The target is a response regulatory domain-containing protein from Alphaproteobacteria.

Target sequence: MGQSKPIGSNTILIVEGEALVRFDMTAFFEERDWRVFEAEDADQAIEVLDQRTDIRVVLIDATVSGRMDGLKLAHYVRERFPPTLLFIVSGQAPVPQEALPQRATFLPKPFDLHRVMRQIEQSPVTP

The binder is a helical minibinder of 90 residues.

Starting sequence: SKAEELELQRKYVRIFGADPENAKAFEELAGEEDEEEAKEKLLKVFEEFADKNGFSDEERSATIKAFLKVFKREHKRRKKLREKARKKKR

In silico complex, binder last:
């Protein structure tokens, strides 16, 4: 029986170094029937990304780990997975726009996960 | 309701983790290899937090269940990462 695999399925990768903060984000999306993958850092995130083709959203918290590691990961995602929706969150000073990859959303802390969800819902689902 | 219970669990996890000492304790204990010993230490930290914040018996029971689920999930995750790293060294 041929089963069409949904493209743009509700699958998110959350990259967050602090476990309790990561739980809060994970629970928010799991409560809404999203499939959630977790990573503590860029290396783990890349391992997840390289093994999958169905990740629709990547959310990167660059607050705790060096800002450069989070920005490098964001550029990796944009280059290797162009249709992916990309959110970068930080509590530090705003990142200059030229340092962000194209079509990335930057959210300063404190930020609202409902705002992230609204932006996701406003974005077309890629095949 | 179940949605209300989950929302409450997220609230208390956020409040617990906002204290840097609590967040540090959680990070250290989630990384320990002996799950049962680390769980006992974490419960002691949680009980002190619950006492300090005046949790009712119902609040305490619900949040303890949530914290144990979070701890078990994270401990299992880190154990798998340690095993993966050990296999790469062979």
């Amino acid at each position: 029986m041929g089963q069409s695999k949904p493209i743009g399925s509700n699958t998110i990768l959350i990259v967050e170094g602090e476990a309790l903060v990561r739980f809060d984000m994970t629970a928010f999306f799991e409560e809404r029937d999203w499939r959630v993958f977790e990573a503590e850092d860029a290396d783990q995130a890349i391992e997840v990304l390289d093994q999958r083709t169905d990740i629709r959203v990547v959310l990167i918290d660059a607050t705790v780990s060096g800002r450069m590691d989070g920005l490098k990961l964001a550029h990796y995602v944009r280059e290797r997975f162009p249709p992916t929706l990309l959110f970068i969150v930080s509590g530090q000073a705003p990142v200059p726009q030229e340092a962000l990859p194209q079509r990335a959303t930057f959210l300063p802390k404190p930020f609202d996960l409902h705002r992230v969800m609204r932006q996701i819902e406003q974005s077309p689902v890629t095949p | 309701s179940k949605a209300e219970e989950l929302e409450l669990q997220r609230k208390y996890v956020r409040i617990f983790g906002a204290d840097p000492e609590n967040a540090k304790a959680f990070e250290e204990l989630a990384g320990e290899e002996d799950e049962e010993e680390a769980k006992e230490k974490l419960l002691k930290v949680f009980e002190e937090f619950a006492d300090k914040n005046g949790f009712s018996d119902e609040e305490r029971s619900a949040t303890i269940k949530a914290f144990l689920k979070v701890f078990k999930r994270e401990h299992k995750r880190r154990k798998k990462l340690r095993e993966k790293a050990r296999k790469k060294k062979r």

The site is mostly helical, with the target's nonpolar A19, L20 and F23 lying among charged residues such as R22, D24, E38 and E40. All structures and outcomes here come from computation, not from measurement. Each mutant is made from, and compared with, the current lead, meaning the best binder so far.

## A66->G

Problem: Is predicted binding up, down or flat with A66->G?

Solution: Flat. Neither alanine nor glycine at this helix 4 position keeps a contact with the target, and the starting design remains the lead.

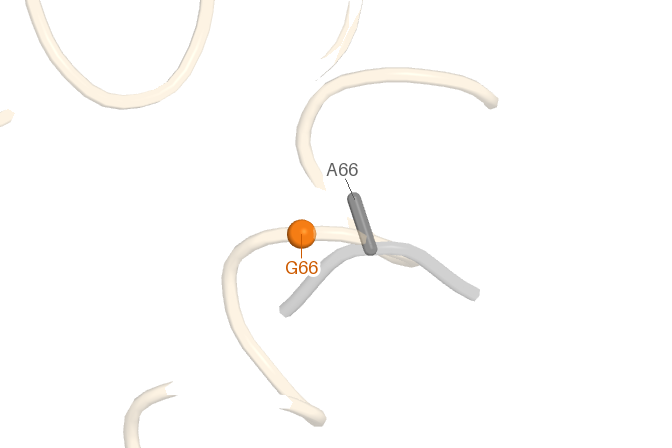
A66->G has no target residue near enough to draw; close-ups show old side chains in gray, new ones in orange and target residues in blue. Here and below, any dashes link polar atoms that lie close in one sampled model; the discussion ignores those that don't recur across predictions.

## V70->A

Problem: Does V70->A raise, lower or preserve predicted binding?

Solution: It raises it, and this mutant becomes the current lead. Alanine in helix 4 rests against the target's F23 as valine does, and the binder's K69 now meets F23 too. The smaller side chain may let the ring settle closer.

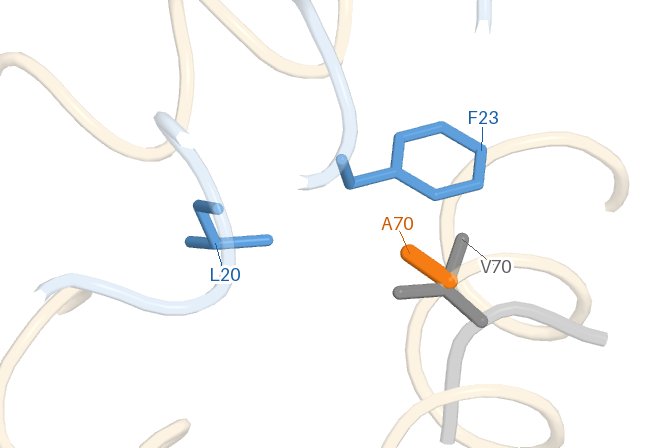
V70->A beside the target's L20 and F23.

## K84->Q

Problem: Is K84->Q expected to hurt or help binding?

Solution: Neither, so the lead stands. Glutamine gives up a salt bridge from helix 4 to the target's E47, suggesting that this pair contributes little.

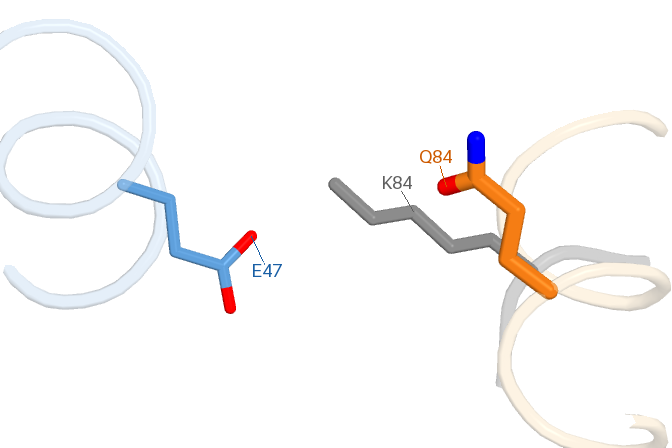
K84->Q with the target's E47.

## F26->D

Problem: Up, down or flat: how does F26->D affect modelled binding?

Solution: Far down. The helix 2 phenylalanine lies against the target's A19 and L20, whereas the mutant cannot be placed reliably on the target. A charged carboxylate probably suits this nonpolar patch poorly.

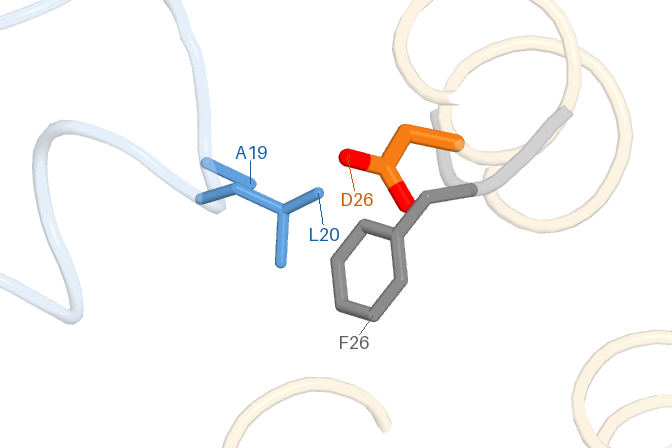
F26->D, laid onto the lead's pose, with the target's A19 and L20.

## E74->Y

Problem: Is E74->Y predicted to raise, lower or preserve binding?

Solution: It lowers it sharply. In helix 4, glutamate touches the target's A19 and forms a salt bridge with its R22. Tyrosine leaves no trustworthy binding arrangement, perhaps because it adds bulk while removing the charge.

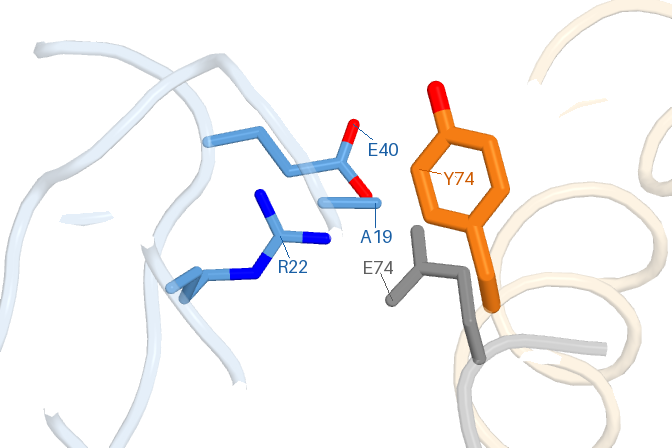
E74->Y with the target's A19, R22 and E40.

## F26->N and E27->D

Problem: Do F26->N and E27->D together hurt or help predicted binding?

Solution: They hurt badly. Asparagine keeps contact with the target's L20 but loses A19, and the shorter aspartate loses glutamate's hydrogen bond to the A19 backbone. Either change could loosen helix 2's hold.

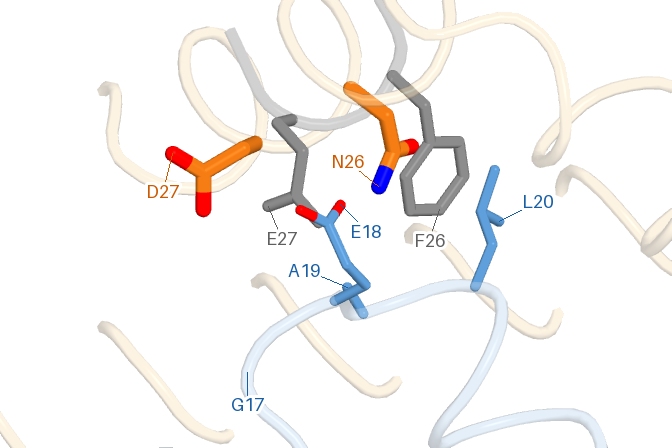
F26->N and E27->D with the target's G17, E18, A19 and L20.

## A23->S

Problem: Does A23->S send computed binding up or down, or leave it flat?

Solution: Flat, so alanine stays. This helix 2 position trades a glancing contact with the target's L20 for an equally faint one with its E18.

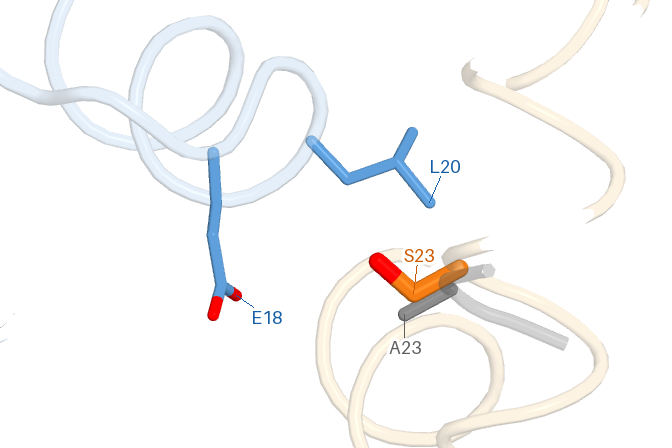
A23->S near the target's E18 and L20.

## R77->K

Problem: Does R77->K raise, lower or preserve modelled binding?

Solution: It lowers it. Lysine retains the salt bridge from helix 4 to the target's E40 and rests against that residue, but loses the hydrogen bond to its Q44. Arginine's branched tip may be what serves both partners at once.

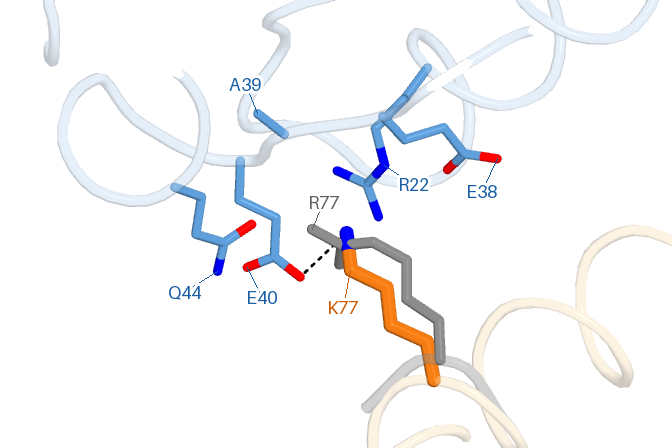
R77->K with the target's R22, E38, E40 and Q44.

## K84->N

Problem: Does K84->N hurt or help predicted binding?

Solution: Neither, and the lead is unchanged. Like glutamine, asparagine drops the salt bridge to the target's E47, a further sign that the pairing is dispensable.

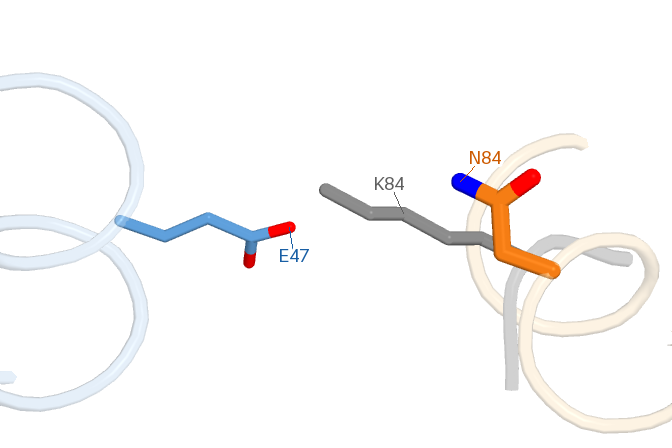
K84->N with the target's E47.

## E74->D

Problem: With E74->D, is expected binding up, down or flat?

Solution: Far down. Aspartate still pairs with the target's R22 but loses contact with its A19, and the binder's R78 now sits near the like-charged R22. Charge alone seems insufficient, with glutamate's extra methylene probably supplying packing and spacing.

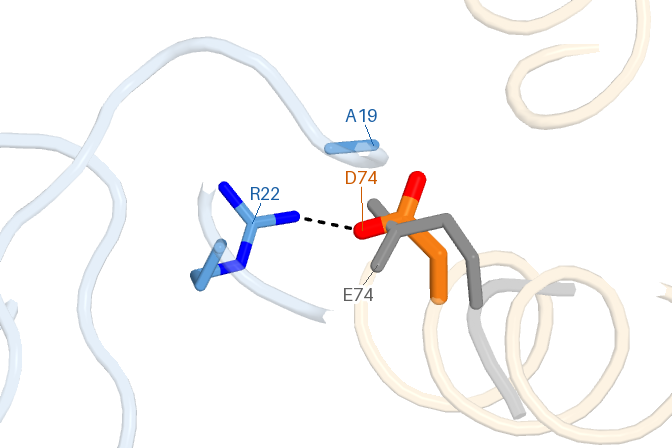
E74->D with the target's A19 and R22.

## K52->E

Problem: Does K52->E raise, lower or preserve computed binding?

Solution: It preserves it, and lysine stays. This helix 3 position makes no lasting target contact with either charge.

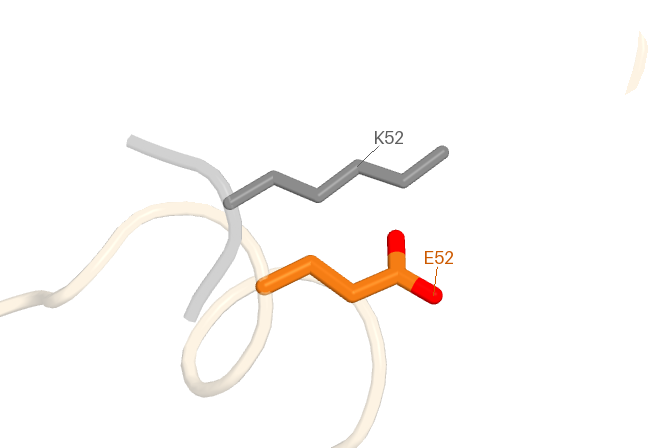
K52->E, with no target residue close enough to show.

## E7->K and A70->G

Problem: Are E7->K and A70->G together predicted to hurt or help binding?

Solution: They hurt greatly. In helix 1, lysine removes a like-charge approach to the target's E31 but finds no steady partner. Glycine only grazes the target's F23, and the binder's R10 replaces R14 in packing against the target's D24. Losing alanine's methyl group is a plausible cause, but neither substitution is tested alone.

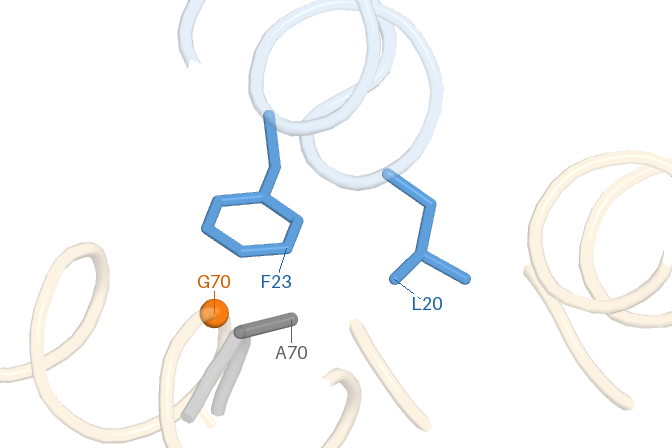
A70->G with the target's L20 and F23.

## R14->N and F16->Y

Problem: Up, down or flat: where do R14->N and F16->Y take predicted binding?

Solution: Down. In helix 1, asparagine loses arginine's packing and salt bridge with the target's D24, although the binder's R10 gains packing there. Tyrosine meets the target's L20 as phenylalanine does. The lost bridge seems the likelier cause, though the added hydroxyl may matter too.

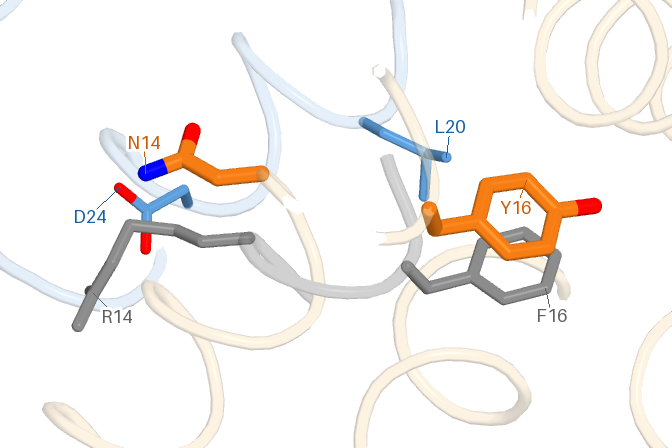
R14->N and F16->Y with the target's L20 and D24.

## F67->L

Problem: Is F67->L expected to raise, lower or preserve binding?

Solution: It raises it, and joins V70->A in the current lead. Phenylalanine at this helix 4 position has no steady target contact, and leucine just brushes the target's L20. So faint a contact hardly explains the gain.

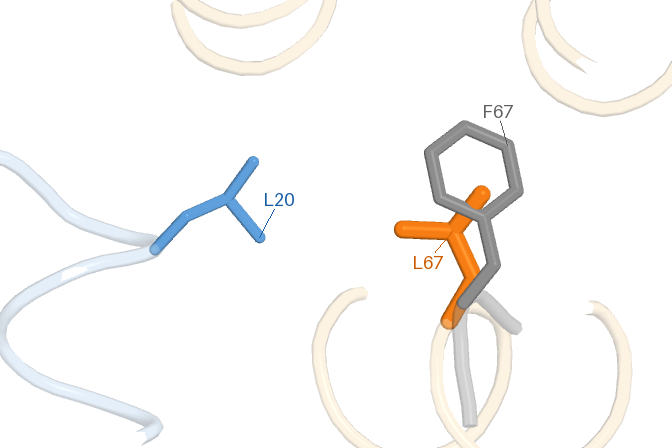
F67->L with the target's L20.

## R90->Q

Problem: Does R90->Q hurt or help modelled binding?

Solution: Neither, so the lead stands. The binder's terminal residue lies in a loop and holds no target contact in either form.

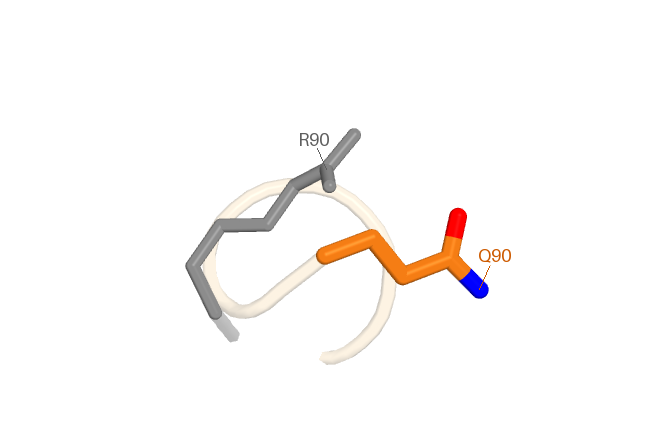
R90->Q, with the old binder laid onto the new pose and no target residue near enough to draw.

## R14->F and E74->K

Problem: Is computed binding up, down or flat with R14->F and E74->K?

Solution: Far down. The original residues form salt bridges with the target's D24 and R22, respectively, and the mutant has no dependable placement. Phenylalanine cannot form such a bridge and lysine may repel R22, so both could contribute.

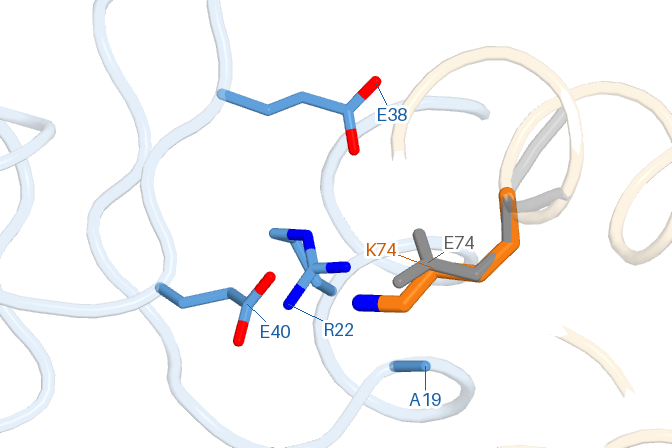
E74->K, laid onto the lead's pose, with the target's A19, R22, E38 and E40.

## E27->F

Problem: Does E27->F raise, lower or preserve predicted binding?

Solution: It lowers it. Glutamate hydrogen-bonds to the backbone of the target's A19. A phenyl ring cannot replace that bond and gains no steady contact in return, which probably explains the drop.

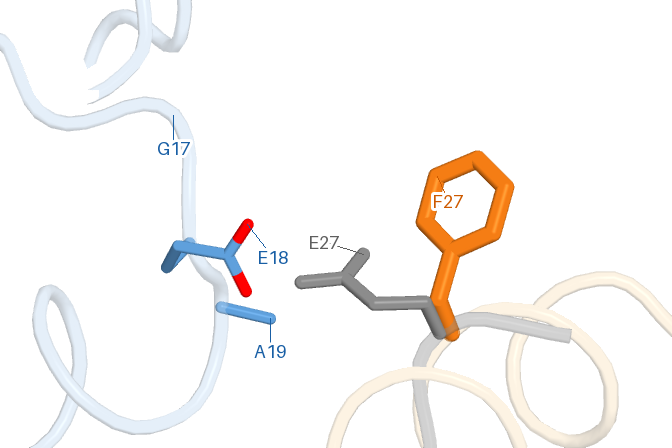
E27->F with the target's G17, E18 and A19.

## G17->Y and A70->Y

Problem: Do the binder substitutions G17->Y and A70->Y hurt or help expected binding?

Solution: They hurt severely. Both tyrosines press on the target's L20, which the helix 1 glycine only skims, and position 70 still meets its F23. However, the binder's R14, F16 and F26 lose packing against the target's D24, L20 and A19, respectively. The added bulk may wedge the surfaces apart.

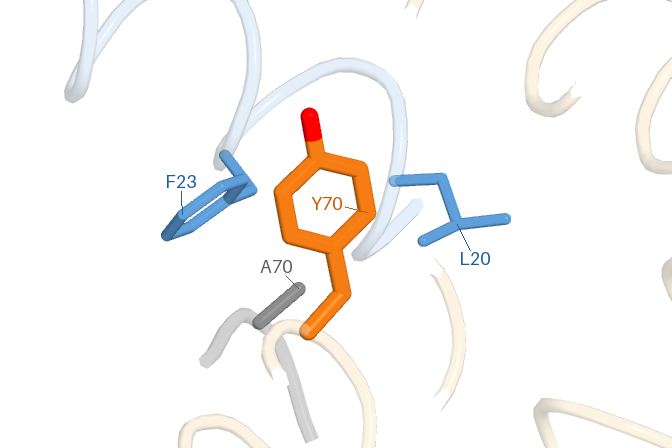
A70->Y with the target's L20 and F23.

## F46->L and A66->G

Problem: Up, down or flat: how do F46->L and A66->G affect predicted binding?

Solution: Up, and both enter the current lead. Position 46 in helix 3 has no steady target contact before or after, while position 66 still grazes the target's F23. Elsewhere, the binder's L67 now nestles against the target's L20, and its R73 against the target's T26, perhaps through internal repacking. A66->G alone is neutral in the starting design, but neither substitution is isolated in this lead.

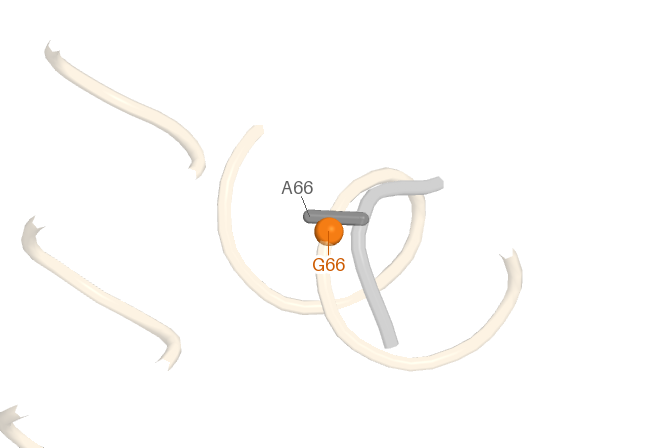
A66->G, with no target residue close enough to draw.

## What the target wants

The best design carries F46->L, A66->G, F67->L and V70->A. It is predicted to bind far better than the start, with a confidently modelled interface.

Final sequence: SKAEELELQRKYVRIFGADPENAKAFEELAGEEDEEEAKEKLLKVLEEFADKNGFSDEERSATIKGLLKAFKREHKRRKKLREKARKKKR

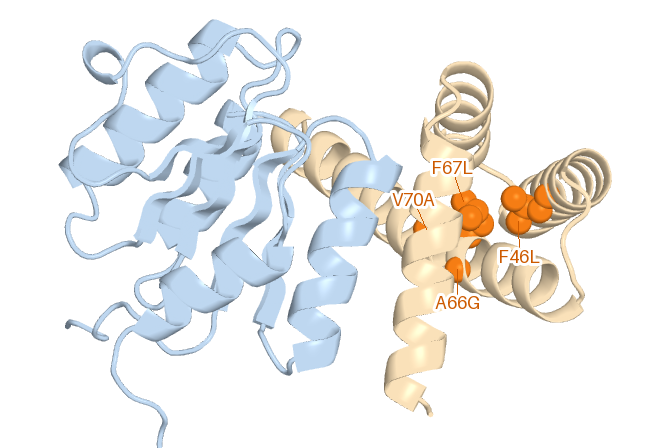
The final complex, with the target in pale blue, the binder in pale orange and side chains that differ from the start as orange spheres.

The predictions favor nonpolar cover for the target's A19, L20 and F23, supplied by the binder's V13, F16, F26, L67 and A70. Fit appears to matter more than bulk: alanine beats valine at 70, leucine beats phenylalanine at 67, and the smaller L46 and G66 are favored as a pair.

Around that patch, they favor long polar side chains on the binder. Glutamates at 27 and 74 reach the target's A19 backbone and R22. Arginines at 10 and 14 pair with its D24, at 73 with its E30 and E38, and at 77 with its E40 and Q44, although 10 and 73 are never varied. Binder positions 23, 52, 84 and 90 tolerate the substitutions tried.

The predictions argue against a small polar residue at binder position 26, a ring at 27, lysine at 77, and shortening or removing the acid at 74. Replacing R14, or putting glycine or tyrosine at 70, also looks unfavorable, though that evidence comes only from double mutants.